Scientist: The target is a TfoX N-terminal domain-containing protein from Rubellimicrobium mesophilum: MDLAMRDRDLEQRLRADLTTRDGITETTMFGSLAFLLRGNLLACASHEGLLARLGRGNEGWALALPGVTTPMSGTRSMKGWVRLPPGLAADPALRARVLDAATAFVASLPPK

The starting nanobody, numbered sequentially along its chain, is: QVQLAESGGGLVQAGGSLRLSCAASGRTSSLLVMGWFRQAPGKERDFVAGIYIRTGVTYYADSVKGRFTITRDNYKNTLYLQMDSLKPEDTAVYYCKGFYLPPNSPKVDSVWGQGTLVTVSS

Co-folded model of the target and the binder:
Amino acid sequence: MDLAMRDRDLEQRLRADLTTRDGITETTMFGSLAFLLRGNLLACASHEGLLARLGRGNEGWALALPGVTTPMSGTRSMKGWVRLPPGLAADPALRARVLDAATAFVASLPPK
Amino acid sequence: QVQLAESGGGLVQAGGSLRLSCAASGRTSSLLVMGWFRQAPGKERDFVAGIYIRTGVTYYADSVKGRFTITRDNYKNTLYLQMDSLKPEDTAVYYCKGFYLPPNSPKVDSVWGQGTLVTVSS
């Protein structure tokens, strides 16, 4: 496990943004700090930036920003997800907007 | 509401240099990203270079890497594009674009400047 894969500053920022929200839990996944809402994956922090689950059809506004991408799982694009590069994820107003959108979508899912 | 105004375009010989400016005014504290795009005759607007306002991290299209440099003046709210080693294929109208967070909207919005023409002669 290589500590260079984690972004401890982003992790702390996500904790600060999310700790007041009901149903949030944390776990570590593949060198990333991951946050779940009632058992569903909401967001991850790593050296690659902020991964967030906005839901299919809800990600377009974020993807319009240069550098925001649709993450890949192997060869498949993860529709409904976005990755904010670290330079954008560090912006607290943008990060809050993305996390609010992700929370709204994931809250609509059945708990696990 | 952010307004953008480009300047600095003109006629230059191949191999020459030019510096474009984009002055931002209005609610500039809401800016997230600024960038340069260009539109050659008969083509779509293409990304050239961008900068993340909070961190200063820069991005470039492959076609301009090593030749163009984007910078920002922290005091004047002005974005610059230094264009070196210019080629005829760099001929285009160059547009400044800003992406910002409106205070009463859940979504990022954007604004264009009016453009400035760069002509590179052979």

Colleague: All structures and binding effects here are computed estimates, with no experiment to confirm them.

Scientist: The binder's F99, in CDR3, rests against target loop residues L65 and P66. What does F99P do?

Colleague: Predicted affinity falls sharply, so the starting design remains the incumbent. The mutant has no reliable placement on the target. Proline removes an aromatic ring from a nonpolar patch and restricts the backbone, and either could be responsible.

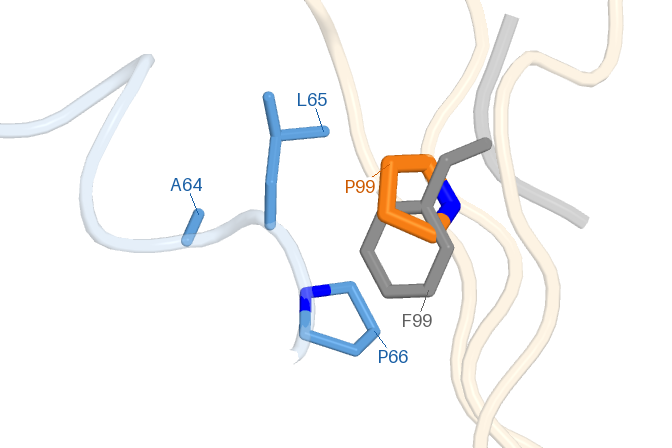
F99P, with the old side chain in gray, the new one in orange, and target residues A64, L65 and P66 in blue. These views use one predicted model apiece and draw its polar contacts as dashes; the discussion ignores those that don't recur across predictions.

Scientist: In CDR2, R54 lies against the target's D91 and P92. How does R54I fare?

Colleague: It is predicted to be very harmful, and the binding geometry becomes uncertain. Arginine's long, positive side chain probably suits the acidic D91 in a way isoleucine cannot.

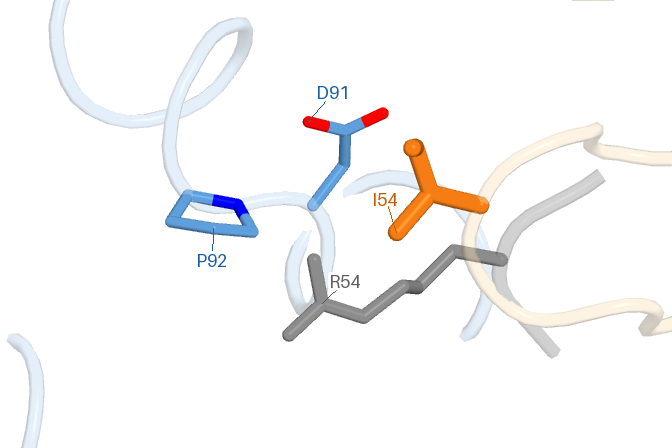
R54I beside target residues D91 and P92.

Scientist: V33, in CDR1, touches the target's P66. What about V33M?

Colleague: Predicted affinity is about unchanged, and the incumbent stays. Methionine still touches P66. The binder's V57 gains target G87, and its Y59 gains G67 and L88, while its Y52 loses P85 and G87 and its T55 loses G87. These shifts may cancel out.

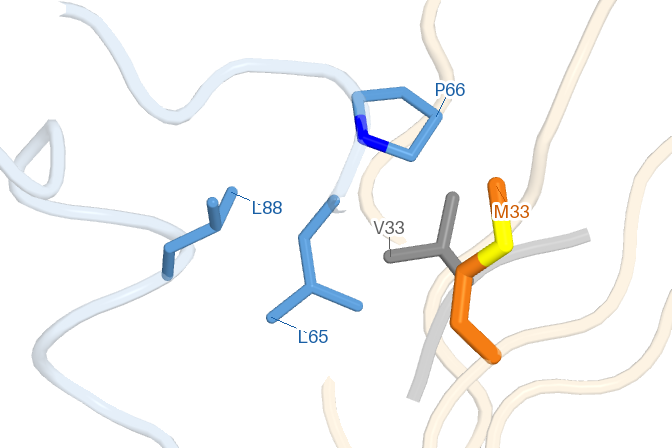
V33M with target residues L65, P66 and L88.

Scientist: Next door, the binder's L32 contacts L94 on a target helix. What happens with L32Q?

Colleague: The mutation is computed to be strongly unfavorable. No dependable binding mode emerges, perhaps because a polar amide is a poor partner for the target's leucine.

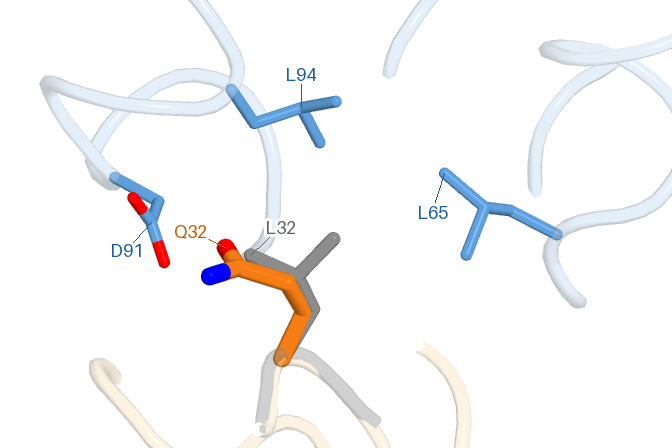
L32Q overlaid on the earlier design's pose, near target residues L65, D91 and L94.

Scientist: Y52, in CDR2, hydrogen-bonds to the backbone of target P66 and lies against P85, G87 and L88. What does Y52F do?

Colleague: Predicted affinity falls steeply, and the mutant cannot be placed with confidence. Phenylalanine keeps the ring and lacks only the hydroxyl, which suggests that the hydrogen bond matters a great deal.

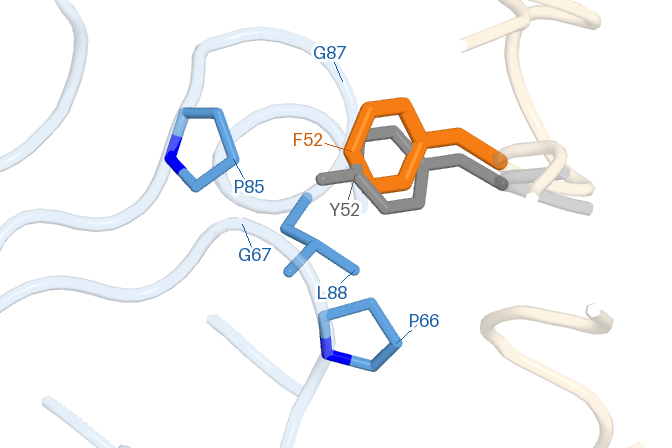
Y52F among target residues P66, G67, P85, G87 and L88.

Scientist: And Y52G, at that same tyrosine between the target's P66 and L88?

Colleague: It is predicted to be very harmful, leaving the complex poorly defined. Glycine gives up both ring and hydroxyl, and may also loosen CDR2.

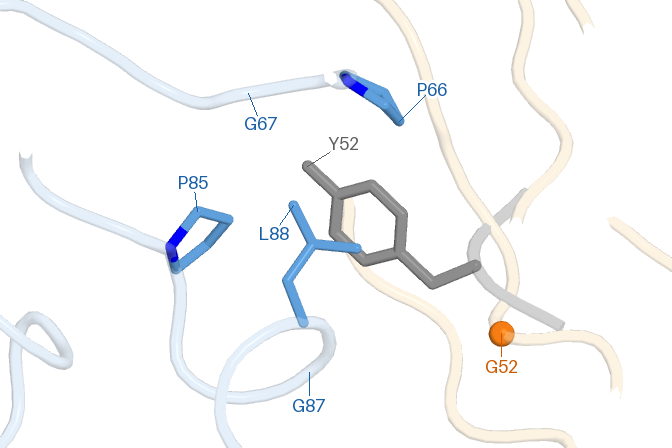
Y52G with target residues P66, G67, P85, G87 and L88.

Scientist: Back at the binder's R54, next to target D91 and P92, how does R54P turn out?

Colleague: It is computed to be highly unfavorable, with no trustworthy bound arrangement. As with isoleucine, losing reach and charge near D91 is a plausible cause, and proline may distort the loop too.

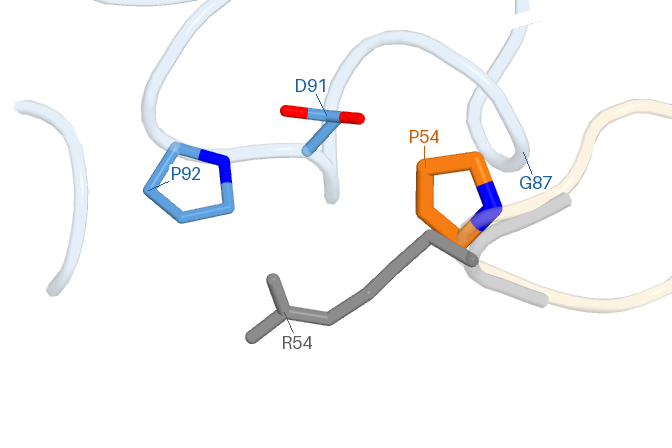
R54P overlaid on the earlier design's pose, near target residues G87, D91 and P92.

Scientist: What if V33A shortens the binder's valine that meets target P66?

Colleague: Predicted affinity falls, and the mutant's position on the target is unclear. Since the larger methionine is tolerated, alanine probably offers too little nonpolar surface here.

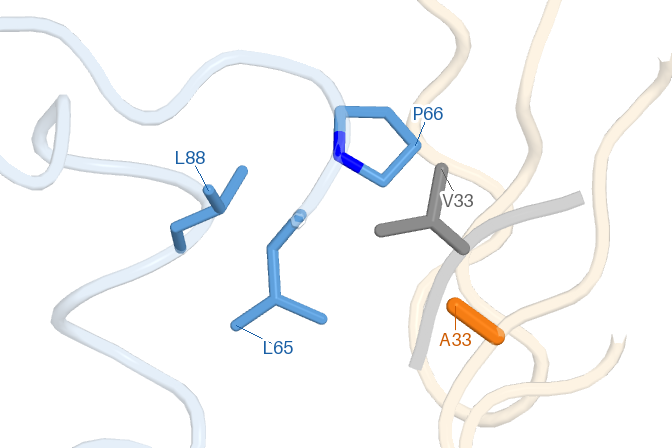
V33A facing target residues L65, P66 and L88.

Scientist: Y52N puts another hydrogen-bonding side chain where the binder's tyrosine reaches the backbone of target P66. What follows?

Colleague: Predicted affinity falls a long way, and no convincing complex forms in the model. Asparagine is likely too short to make the same bond, and it has no ring to cover the surrounding surface.

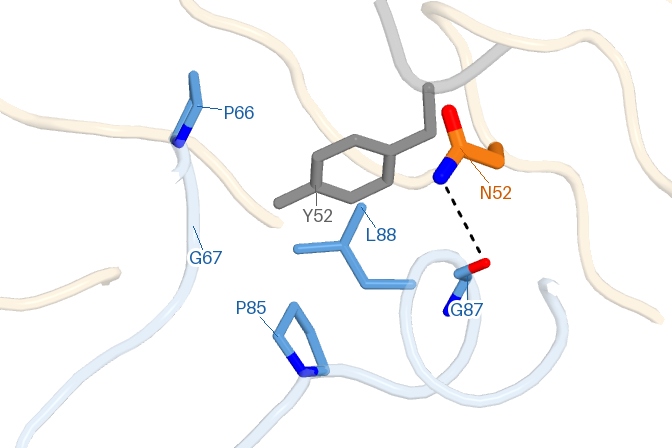
Y52N near target residues P66, G67, P85, G87 and L88.

Scientist: That tyrosine also touches the target's nonpolar P85 and L88. What about Y52I?

Colleague: This too is predicted to be very harmful, with the binding mode unresolved. Hydrophobic character alone apparently cannot replace tyrosine's shape and hydroxyl.

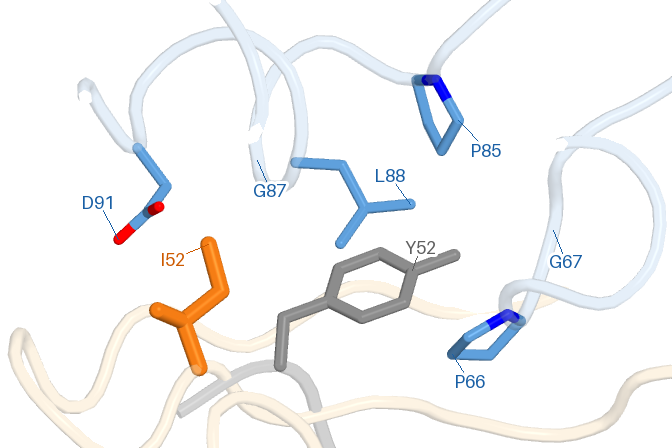
Y52I with target residues P66, P85, G87, L88 and D91.

Scientist: Y59, in CDR2, only grazes the target's G67. What does Y59K do?

Colleague: It is computed to be unfavorable, so the starting design is still the incumbent. The lysine finds no lasting partner on the target, although the binder's K107 gains a backbone hydrogen bond to target R97. The contacts do not readily explain the decline.

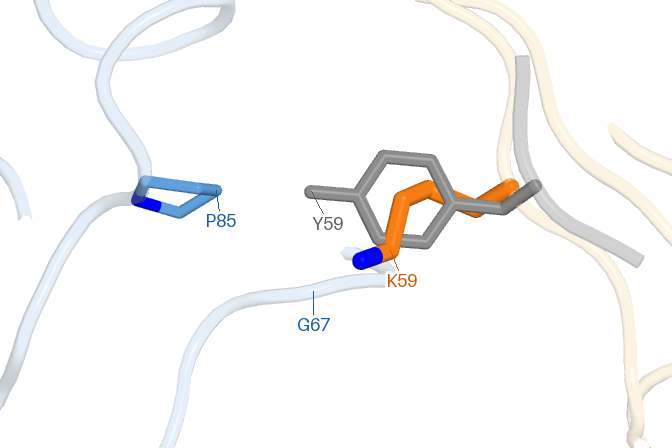
Y59K beside target residues G67 and P85.

Scientist: K107, in CDR3, leans on W61 in a target helix. How does K107G fare?

Colleague: Predicted affinity rises sharply, and this mutant becomes the incumbent. The contact with W61 gives way to a backbone hydrogen bond with target R97. Glycine's flexibility may help the loop settle there, and removing a positive charge near the arginine could also help. The bond alone is probably not the whole reason, since it also appears with Y59K.

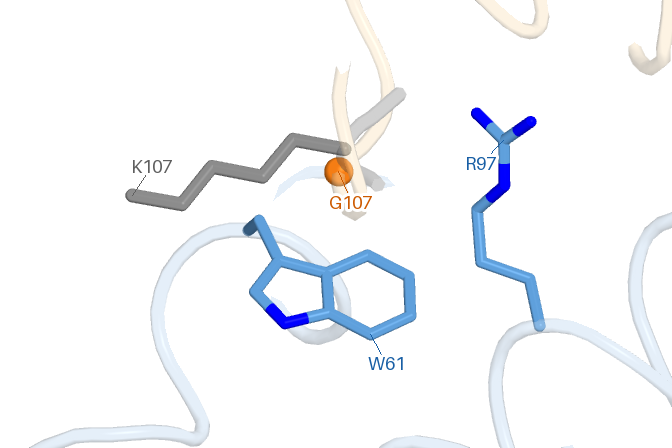
K107G with target residues W61 and R97.

Scientist: With K107G carried forward, the binder's L32 still meets target L94. What does L32F do?

Colleague: It is predicted to be harmful. The ring reaches both L65 and L94 on the target, but the binder shifts. Its F47, Y59 and F99 gain contacts with target P66, L88 and A64, respectively, while its Y52 loses P85 and G87 and its R54 loses D91. The extra bulk seems to push CDR2 out of place.

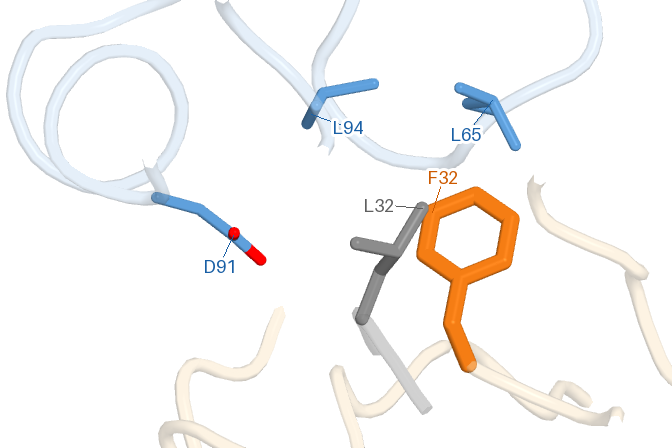
L32F near target residues L65, D91 and L94.

Scientist: And L32K, replacing the same leucine opposite target L94?

Colleague: Predicted affinity falls greatly. Lysine still touches L94, and the binder's F47 picks up target P66. The binder's Y52 trades P85 and G87 for L94, and its T55 loses a hydrogen bond that the incumbent makes to the backbone of target G87. A charge on this nonpolar patch is probably costly.

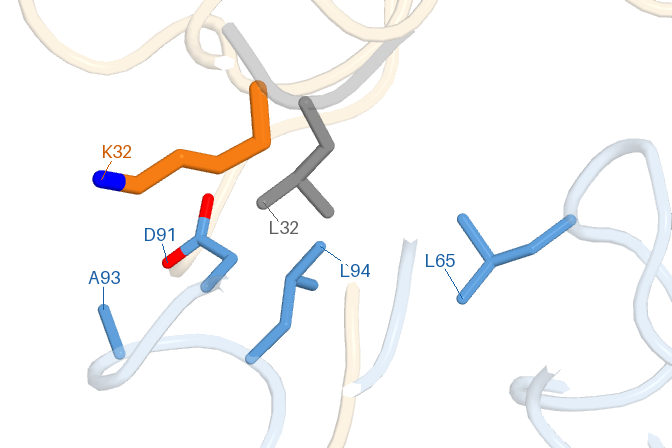
L32K with target residues L65, D91, A93 and L94.

Scientist: In this incumbent, Y52 keeps its bond to target P66 and its contacts with P85, G87 and L88. What does Y52V give?

Colleague: It is computed to be strongly unfavorable. Valine retains only L88. The binder's T55 also loses its bond and contact with target G87, and its L101 leaves target L94. New contacts from binder F47, Y59 and F99 to target P66, P85 and A64 apparently cannot make up for the tyrosine.

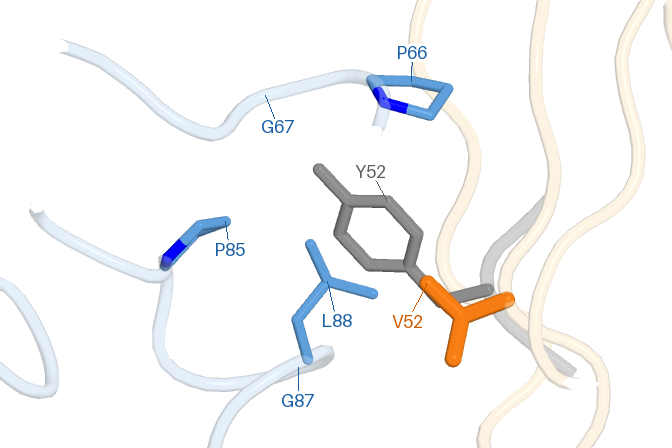
Y52V among target residues P66, G67, P85, G87 and L88.

Scientist: V108, in CDR3, sits against the target's W61 and L65. What about V108I?

Colleague: Predicted affinity falls, so valine stays. Isoleucine keeps both partners, and binder F47, Y59 and F99 gain target P66, L88 and A64. However, the binder's Y52 loses P85 and G87, and its R54 loses P92. One extra carbon in a snug site may be enough to tilt the interface.

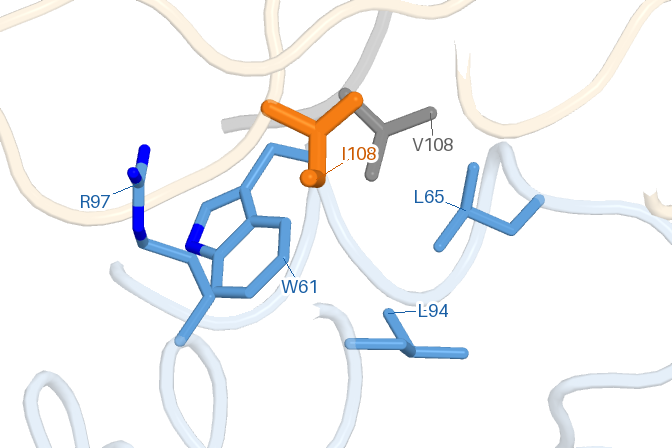
V108I with target residues W61, L65, L94 and R97.

Scientist: L32I moves the branch point of the binder's side chain that touches target L94. What is the result?

Colleague: It is predicted to be helpful, and joins K107G in the incumbent. Isoleucine keeps L94 and adds target L65, without the shift seen with phenylalanine. Its compact nonpolar shape probably bridges the two leucines without crowding.

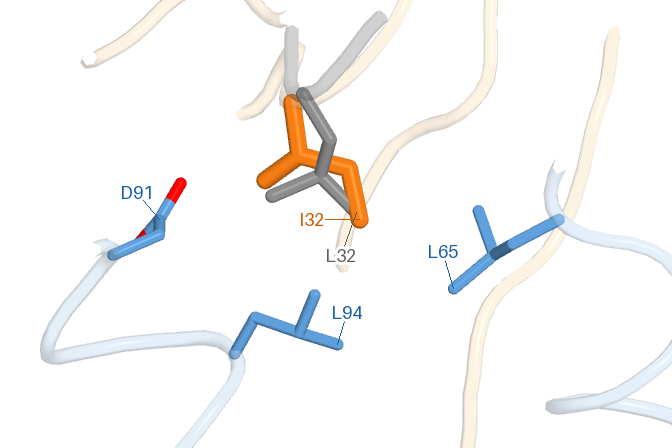
L32I beside target residues L65, D91 and L94.

Scientist: The binder's V33 now contacts both L65 and P66 on the target. How does V33I do?

Colleague: It is computed to be favorable and is carried forward as well. Isoleucine holds both contacts and also reaches target L88. It likely fills a small nonpolar gap while preserving valine's branching, which methionine lacks, though that comparison spans different incumbents.

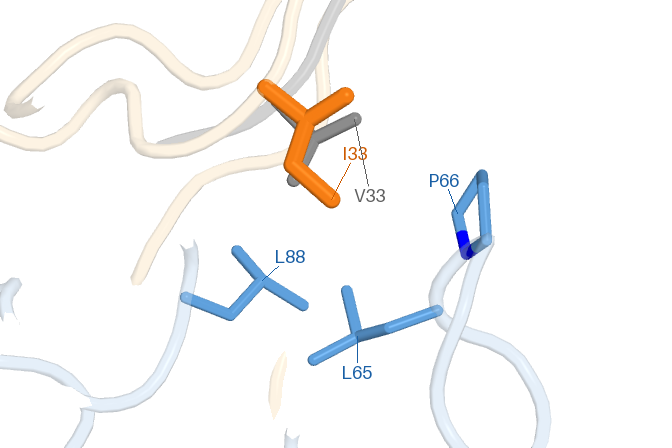
V33I facing target residues L65, P66 and L88.

Scientist: P106, in CDR3, just brushes the target's R97. What does P106D do?

Colleague: It is predicted to be harmless but brings no clear gain, so the incumbent stands. Aspartate has the same marginal contact with R97, perhaps too loose for the opposite charges to pay off.

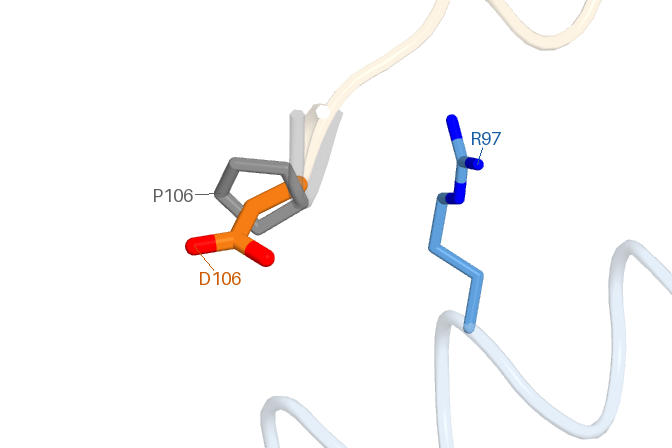
P106D near target residue R97.

Scientist: Which design comes out best overall?

Colleague: The one combining L32I, V33I and K107G. Its predicted affinity is far above that of the starting design, and its interface is modeled with confidence. Its sequence is: QVQLAESGGGLVQAGGSLRLSCAASGRTSSLIIMGWFRQAPGKERDFVAGIYIRTGVTYYADSVKGRFTITRDNYKNTLYLQMDSLKPEDTAVYYCKGFYLPPNSPGVDSVWGQGTLVTVSS

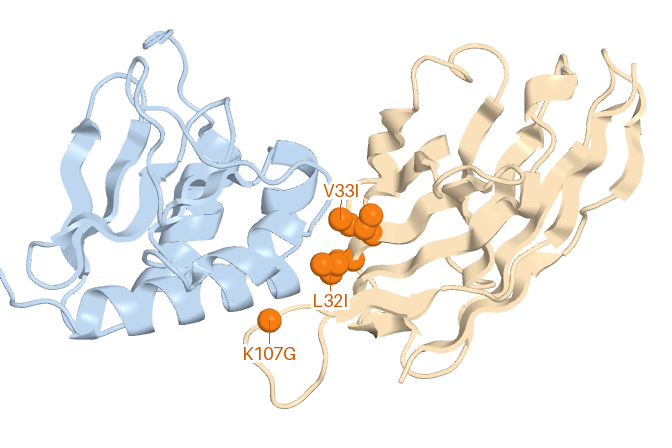
The whole final complex, with the target in pale blue, the binder in pale orange, and the mutated positions L32I, V33I and K107G as orange spheres.

Scientist: So what does this target want from a binder?

Colleague: The predictions favor closely fitted nonpolar side chains over the target's L65, P66, L88 and L94. Isoleucine serves best among the residues tried at binder positions 32 and 33. In CDR3, aromatic F99 covers target L65 and P66, compact V108 meets W61 and L65, and L101 lies along A93, L94 and R97.

In CDR2 they favor tyrosine at 52, with its ring against target P85, G87 and L88 and its hydroxyl bonded to the backbone of P66. Arginine is preferred at binder position 54, beside target D91 and P92, while the binder's T55 bonds to the backbone of G87 and its Y59 touches P66. The target's R97 is held by the binder's backbone at P102, S105 and G107, with glycine much preferred to lysine at 107.

On the binder, the predictions argue against replacing Y52 or R54, putting proline at 99 or lysine at 59, and shrinking position 33. They also disfavor polar or charged side chains at 32 and extra bulk at 32 or 108, where new contacts come at the expense of those CDR2 already makes.